The target is the protein translation factor SUI1 homolog from Methanopyrus kandleri: MQEDDICPVCGLPKELCVCEEVSKETVEKIKIYTEQVRPGKVVTIIEGLDDAGIDLQELASKLKRECACGGTAKEGKIILQGDHRNKVREFLIKKEGFSEDAIEVT

The starting binder is an antibody Fv: VH: EVQLVQSGAEVKKPGSSVKVSCKASGGTFSYLDISWVRQAPGQGLEWMGGIIIESGTTNYAQKFQGRVTITADESTSTAYMELSSLRSEDTAVYYCARLVKRGFIAMFYSWGQGTLVTVSS VL: NFMLTQPHSVSESPGKTVTISCTRSSGSIGGGGAYWYQQRPGSAPTTVIYRNNKRLSGVPDRFSGSIDSSSNSASLTISGLKTEDEADYYCQSVELSTNTYVFGGGTKLTVL

This is the structural model for those sequences.
Amino acid sequence: MQEDDICPVCGLPKELCVCEEVSKETVEKIKIYTEQVRPGKVVTIIEGLDDAGIDLQELASKLKRECACGGTAKEGKIILQGDHRNKVREFLIKKEGFSEDAIEVT
Amino acid sequence: EVQLVQSGAEVKKPGSSVKVSCKASGGTFSYLDISWVRQAPGQGLEWMGGIIIESGTTNYAQKFQGRVTITADESTSTAYMELSSLRSEDTAVYYCARLVKRGFIAMFYSWGQGTLVTVSS
Amino acid sequence: NFMLTQPHSVSESPGKTVTISCTRSSGSIGGGGAYWYQQRPGSAPTTVIYRNNKRLSGVPDRFSGSIDSSSNSASLTISGLKTEDEADYYCQSVELSTNTYVFGGGTKLTVL
């Protein structure tokens, strides 16, 4: 099998396919959400950055300064202490040039 | 794989209009976003505008707003670009190109062969 | 909106490495994205790099893309230069909020 399969409907490589069914499963978006790590303690998680071609360590440093919090970059994600979803979203739009439709906050 | 084939070269007088066609094959036409990009002799690439075939939605670069009209005919799988009020500086090769827009990706994936439009008195 | 500035020309010998820069005047090039196209004389452009650093399938791995956030620039790097790499190279970026697409002025690569 060739490395890049071409979709017979839209004519794009599989990873770039815009067919409705595949698009729903492989949306290229930055995802921002929180997880509770223990009672009263939450973190903000940012993922999808590798697919966007973003330097995780550099962005993590900028976000820690912007949000005045601790955090780390690992395994394709940035993890920030506390709930900073709004600040992260605004930073990505205003400072990093992402459109609102490329970011999903949950 | 989608292929884009454009209409042949044209020679036009200033003040007239030109309409260039772009026929698509090898995929489902309604899934395409078609843009038009021109290149004046010895110059770089310039995006003019595009159309989302499924919705018919158009978007034009500000420089060309009011002079360019982009349309599509699904029955013939053909997109069109019409440029009016032609001037000598509109002499260029006009390309149609498939825009792939998916989340944060936005690239011109497939290109037509180009159509030379010469505007001269 | 914004402009993309490229050097007019670069040259280098076969087997060597060349880097072509592309500087975005406003808005982050990393977030908006950088895309690179190769155009040989008499031919339409073809895609080489998309979304900053990703090679399109079939593009040799000696082609790579990178972002420098401090200078707000993208770079196309071609190692192991071959005479067939002689072409014009264009960067492109996007204002995603308005779907506005901008090309750099292009760089002529000569392989001597």

The target site combines a loop-rich stretch from V9 to V18 with a patch where nonpolar I30, I54, L59 and F98 lie among acidic E28, D51, E58 and E96. Antibody residues are marked heavy-chain or light-chain and numbered sequentially along each chain; unmarked residues are the target's. All structures and outcomes here come from computation, not experiment.

Q: The starting baseline has no reliably predicted pose, so its contacts are unknown. What does heavy-chain F104->N, in CDR-H3, do?

A: It ranks lower. The pose stays uncertain, so contacts cannot explain the cost of trading an aromatic ring for a small amide.

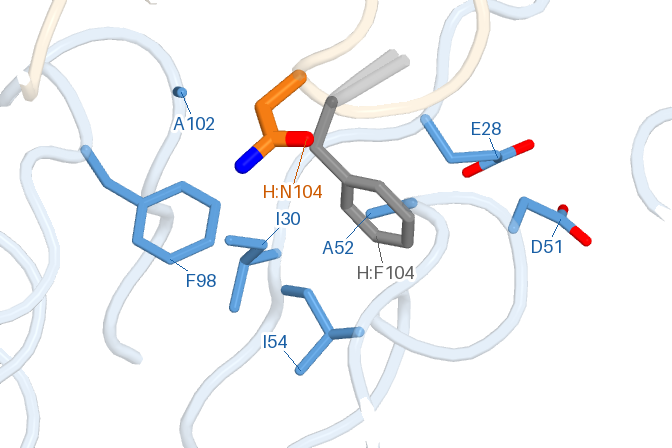
Heavy-chain F104->N with E28, I30 and F98, showing the old side chain in gray, the new in orange and target residues in blue. Only one of the repeated predictions is pictured each time, with dashes for its possible hydrogen bonds; a bond that most other predictions lack is treated as absent in the text.

Q: From the same baseline, what about heavy-chain R102->K in CDR-H3 with light-chain L96->Y in CDR-L3?

A: The pair ranks far higher and becomes the baseline. A pose emerges, with the lysine hydrogen-bonding to the C17 backbone and lying against V18 and E28, while the tyrosine meets F98 and S99. Engaging both parts of the site may settle the antibody, though this step cannot divide the credit.

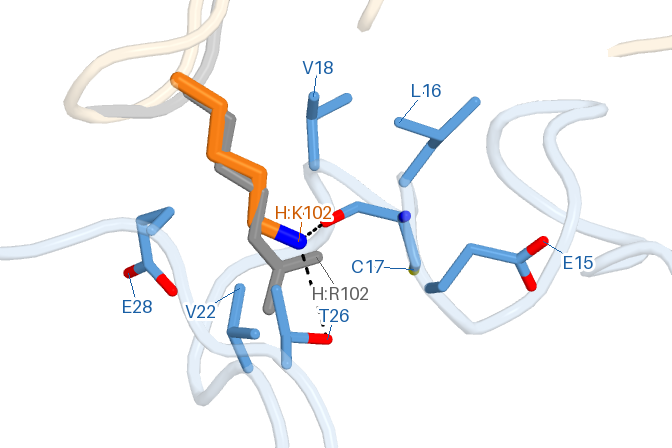
Heavy-chain R102->K with C17, V18 and E28.

Q: Heavy-chain M107, in CDR-H3, rests against L16. How does M107->L fare?

A: It is superior by the score and is carried forward. The leucine only grazes L16, and light-chain S57 loses a hydrogen bond to D4, so the contacts do not explain the gain.

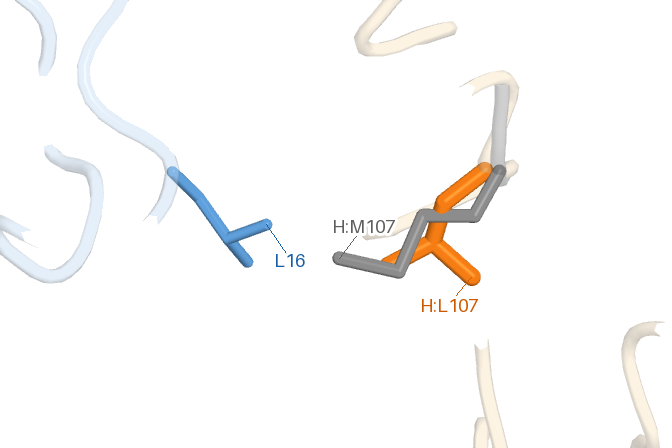
Heavy-chain M107->L with L16.

Q: Heavy-chain G103, in CDR-H3, brushes E28, K29, D101 and A102. What follows from G103->P?

A: The design ranks lower. Proline presses against D101 and A102, but heavy-chain F104 loses its backbone hydrogen bond with E28. The rigid ring may bend the loop out of a useful shape.

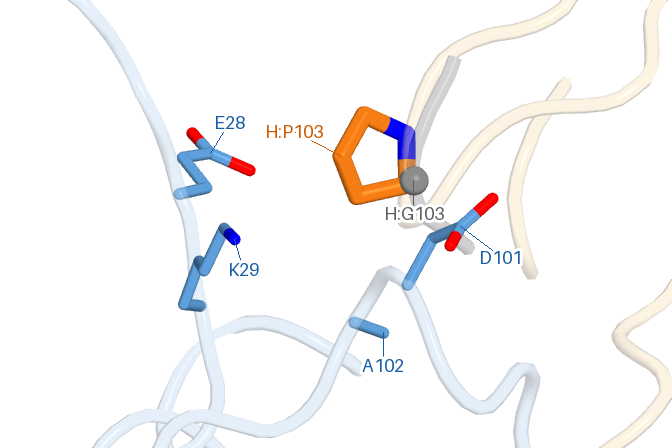
Heavy-chain G103->P with E28, D101 and A102.

Q: And heavy-chain G103->R, at that same lightly contacting glycine?

A: This ranks far lower. Arginine forms a salt bridge with D51 and hydrogen bonds to E28 and G48, yet the backbone bond between heavy-chain F104 and E28 disappears again. Fitting a side chain here probably costs more than the new bonds repay.

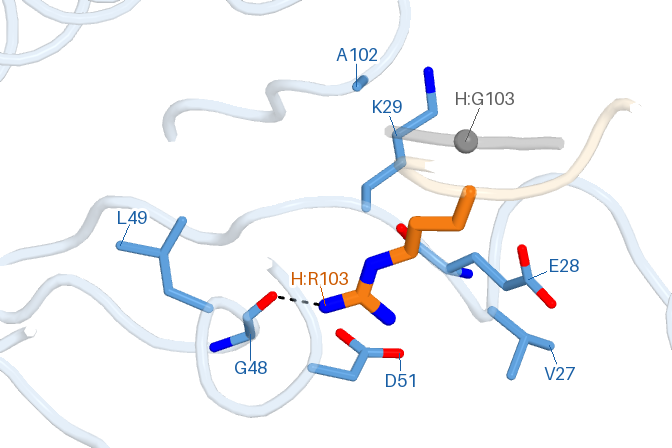
Heavy-chain G103->R with E28, G48 and D51.

Q: Heavy-chain F104 contacts V27 through I30, D51, A52 and F98, while light-chain G32, in CDR-L1, skims E96 and G97. What happens with heavy-chain F104->L plus light-chain G32->R?

A: The result is inferior by the score. Leucine keeps F98 but loses I30 and the E28 backbone bond. Arginine lies against G97, and neighboring light-chain G31 loses its backbone bond with E96. Either substitution could be responsible.

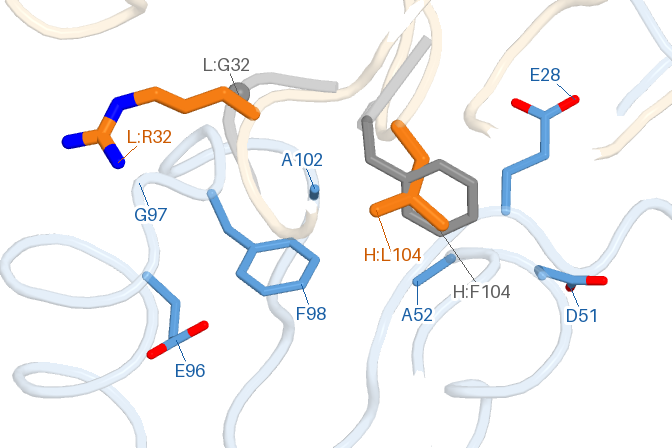
Heavy-chain F104->L and light-chain G32->R with E28, E96, G97 and F98.

Q: Heavy-chain K102 hydrogen-bonds to T26 and the C17 backbone and touches E28. What if heavy-chain K102->Y accompanies heavy-chain F104->L?

A: The pair ranks lower. Tyrosine bonds to the K24 and E25 backbones, and leucine retains I30 and F98. However, the pose shifts, and heavy-chain Y31 and R98 lose their contacts with V9, C10 and L12, which may outweigh the gains.

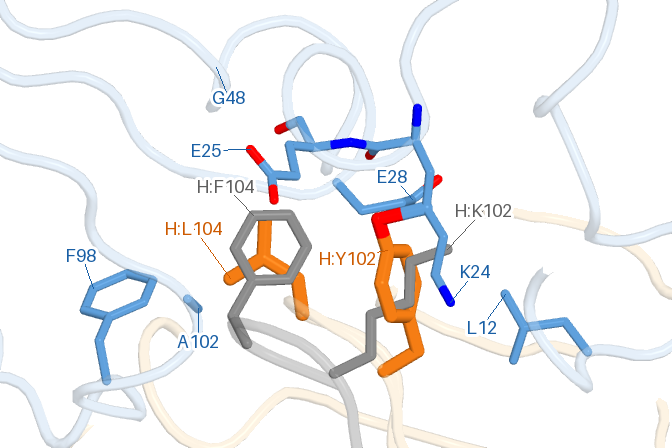
Heavy-chain K102->Y and F104->L with K24, E25, E28 and F98.

Q: What does heavy-chain K102->R do alone, replacing that lysine beside C17, T26 and E28?

A: By the score it is inferior, although arginine reaches the backbones of K14, E15, C17 and T26. The contacts offer no clear reason, and added hydrogen bonds evidently do not guarantee a better rank.

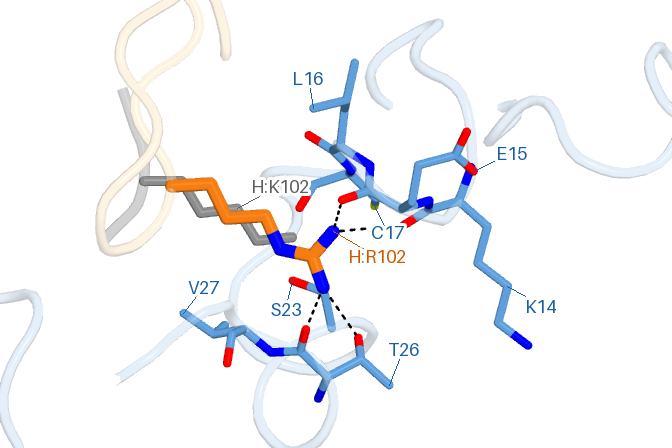
Heavy-chain K102->R with K14, E15, C17 and T26.

Q: Light-chain G31, in CDR-L1, shares a backbone hydrogen bond with E96. How does G31->S compare?

A: It ranks far lower, and the antibody can no longer be placed with confidence. This close backbone approach may need glycine's small size or its unusual backbone angles.

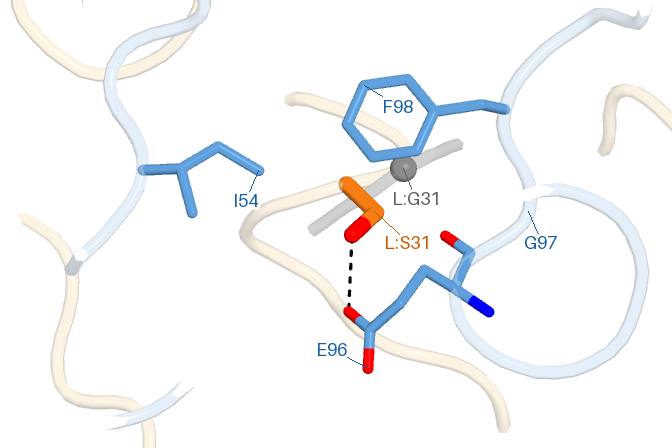
Light-chain G31->S with E96, G97 and F98.

Q: Light-chain G30 (CDR-L1) grazes I54, E96 and F98, light-chain N53 (CDR-L2) grazes G53, and heavy-chain K102 bonds to C17 and T26. What comes of light-chain G30->M and N53->H with heavy-chain K102->N?

A: The trio ranks slightly higher and becomes the baseline. Methionine nestles against I54, L59, E96 and F98, histidine bonds to the D51 backbone and meets G53, and asparagine touches V18. The added light-chain contacts may just offset the loss of the lysine's bonds and of the backbone bond between heavy-chain F104 and E28.

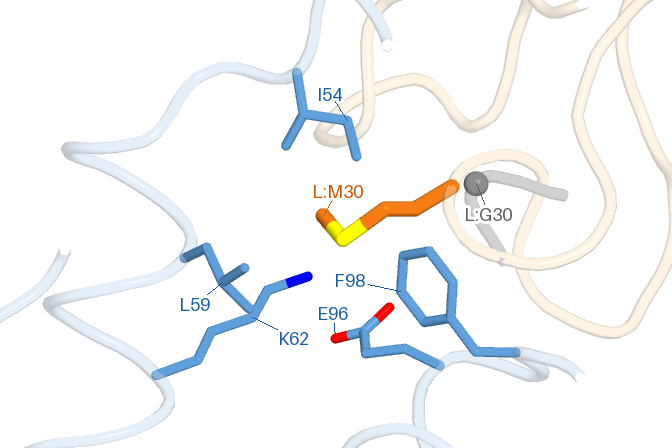
Light-chain G30->M with I54, L59, E96 and F98.

Q: Heavy-chain G103 now lies just within reach of S99 and A102. What is the effect of G103->I?

A: It ranks lower. The antibody adopts a different pose, with isoleucine against I54, E58, L59 and E96. As with proline and arginine, the baseline loop seems to accommodate a side chain poorly.

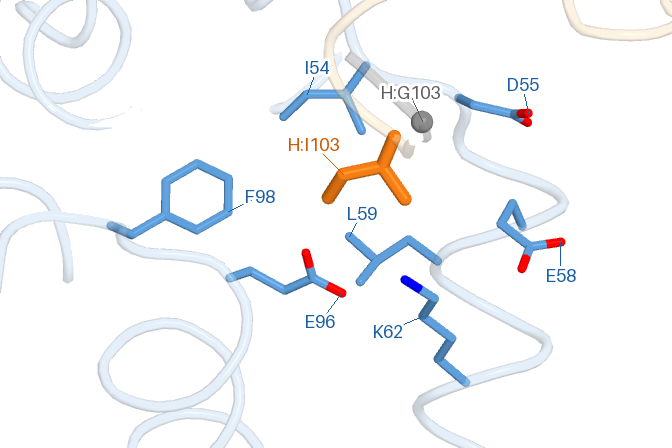
Heavy-chain G103->I with I54, D55, E58 and L59, the old binder overlaid on the new pose.

Q: Light-chain M30 contacts I54, L59, E96 and F98, and light-chain Y96 contacts S99. What about light-chain M30->T with light-chain Y96->F?

A: The rank is essentially unchanged, and the baseline stays. Threonine keeps I54 and F98, and phenylalanine keeps S99. Neither methionine's length nor tyrosine's hydroxyl appears essential, though opposing effects could cancel.

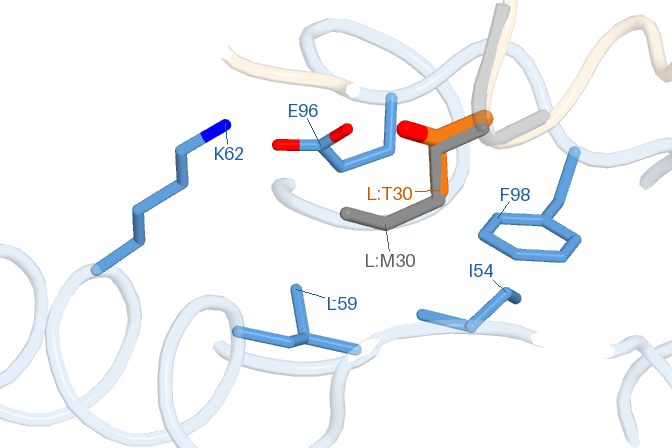
Light-chain M30->T with I54, L59 and F98.

Q: Light-chain H53 bonds to the D51 backbone and touches G53. Where does light-chain H53->K land?

A: It comes out about level and is not kept. Lysine lacks the hydrogen bond but lies along D51, A52 and G53, suggesting that this bond is replaceable.

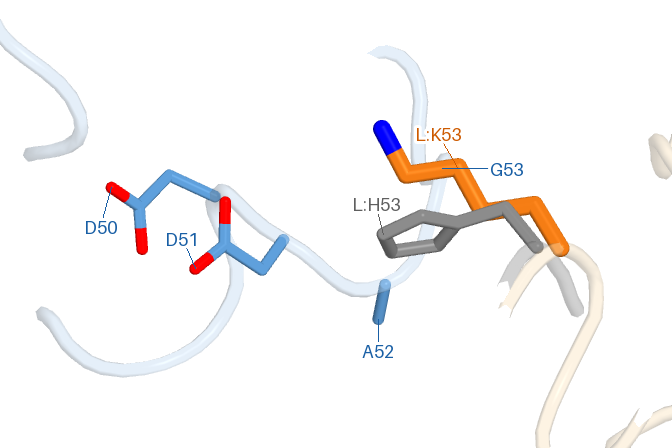
Light-chain H53->K with D51, A52 and G53.

Q: In CDR-L2, light-chain N52 and H53 bond to the backbones of A52 and D51, and light-chain S57 brushes E15. How do light-chain N52->F, H53->W and S57->N fare together?

A: They are far inferior by the score. Tryptophan preserves the D51 bond, phenylalanine touches A52 without bonding, and asparagine makes no lasting contact. Losing the A52 bond or crowding the loop with rings may be the cause, but no substitution is isolated.

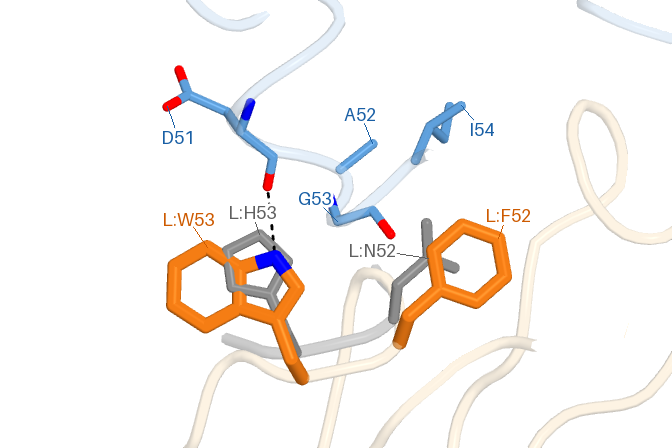
Light-chain N52->F and H53->W with D51, A52 and G53.

The best design carries heavy-chain R102->N and M107->L with light-chain G30->M, N53->H and L96->Y. It ranks far higher than the start, and its interface is predicted with moderate confidence: VH: EVQLVQSGAEVKKPGSSVKVSCKASGGTFSYLDISWVRQAPGQGLEWMGGIIIESGTTNYAQKFQGRVTITADESTSTAYMELSSLRSEDTAVYYCARLVKNGFIALFYSWGQGTLVTVSS VL: NFMLTQPHSVSESPGKTVTISCTRSSGSIMGGGAYWYQQRPGSAPTTVIYRNHKRLSGVPDRFSGSIDSSSNSASLTISGLKTEDEADYYCQSVEYSTNTYVFGGGTKLTVL

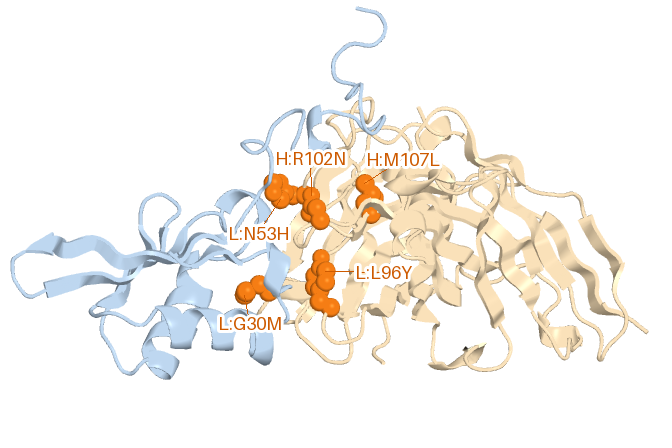
The whole final complex, with the target pale blue, the binder pale orange and side chains that differ from the start as orange spheres.

The predictions favor a binder that spans both parts of the site. On one, heavy-chain Y31, V100, I105, L107 and Y109 and light-chain Y50 cover V9, L12, P13 and L16 with aliphatic and aromatic side chains, while heavy-chain R98 bonds to the C10 backbone. On the other, the favored arrangement has aromatic heavy-chain F104 against I30 and F98, a ring at light-chain 96 beside S99, and methionine or threonine at light-chain 30 against I54 and F98. Polar light-chain N52, with histidine or lysine at light-chain 53, suits the stretch from D51 to G53. At heavy-chain 102, lysine outranks arginine, and asparagine is acceptable in combination.

The predictions disfavor replacing glycine at heavy-chain 103 or light-chain 31 or removing the ring at heavy-chain 104. More tentatively, they disfavor a pair of bulky aromatics in CDR-L2.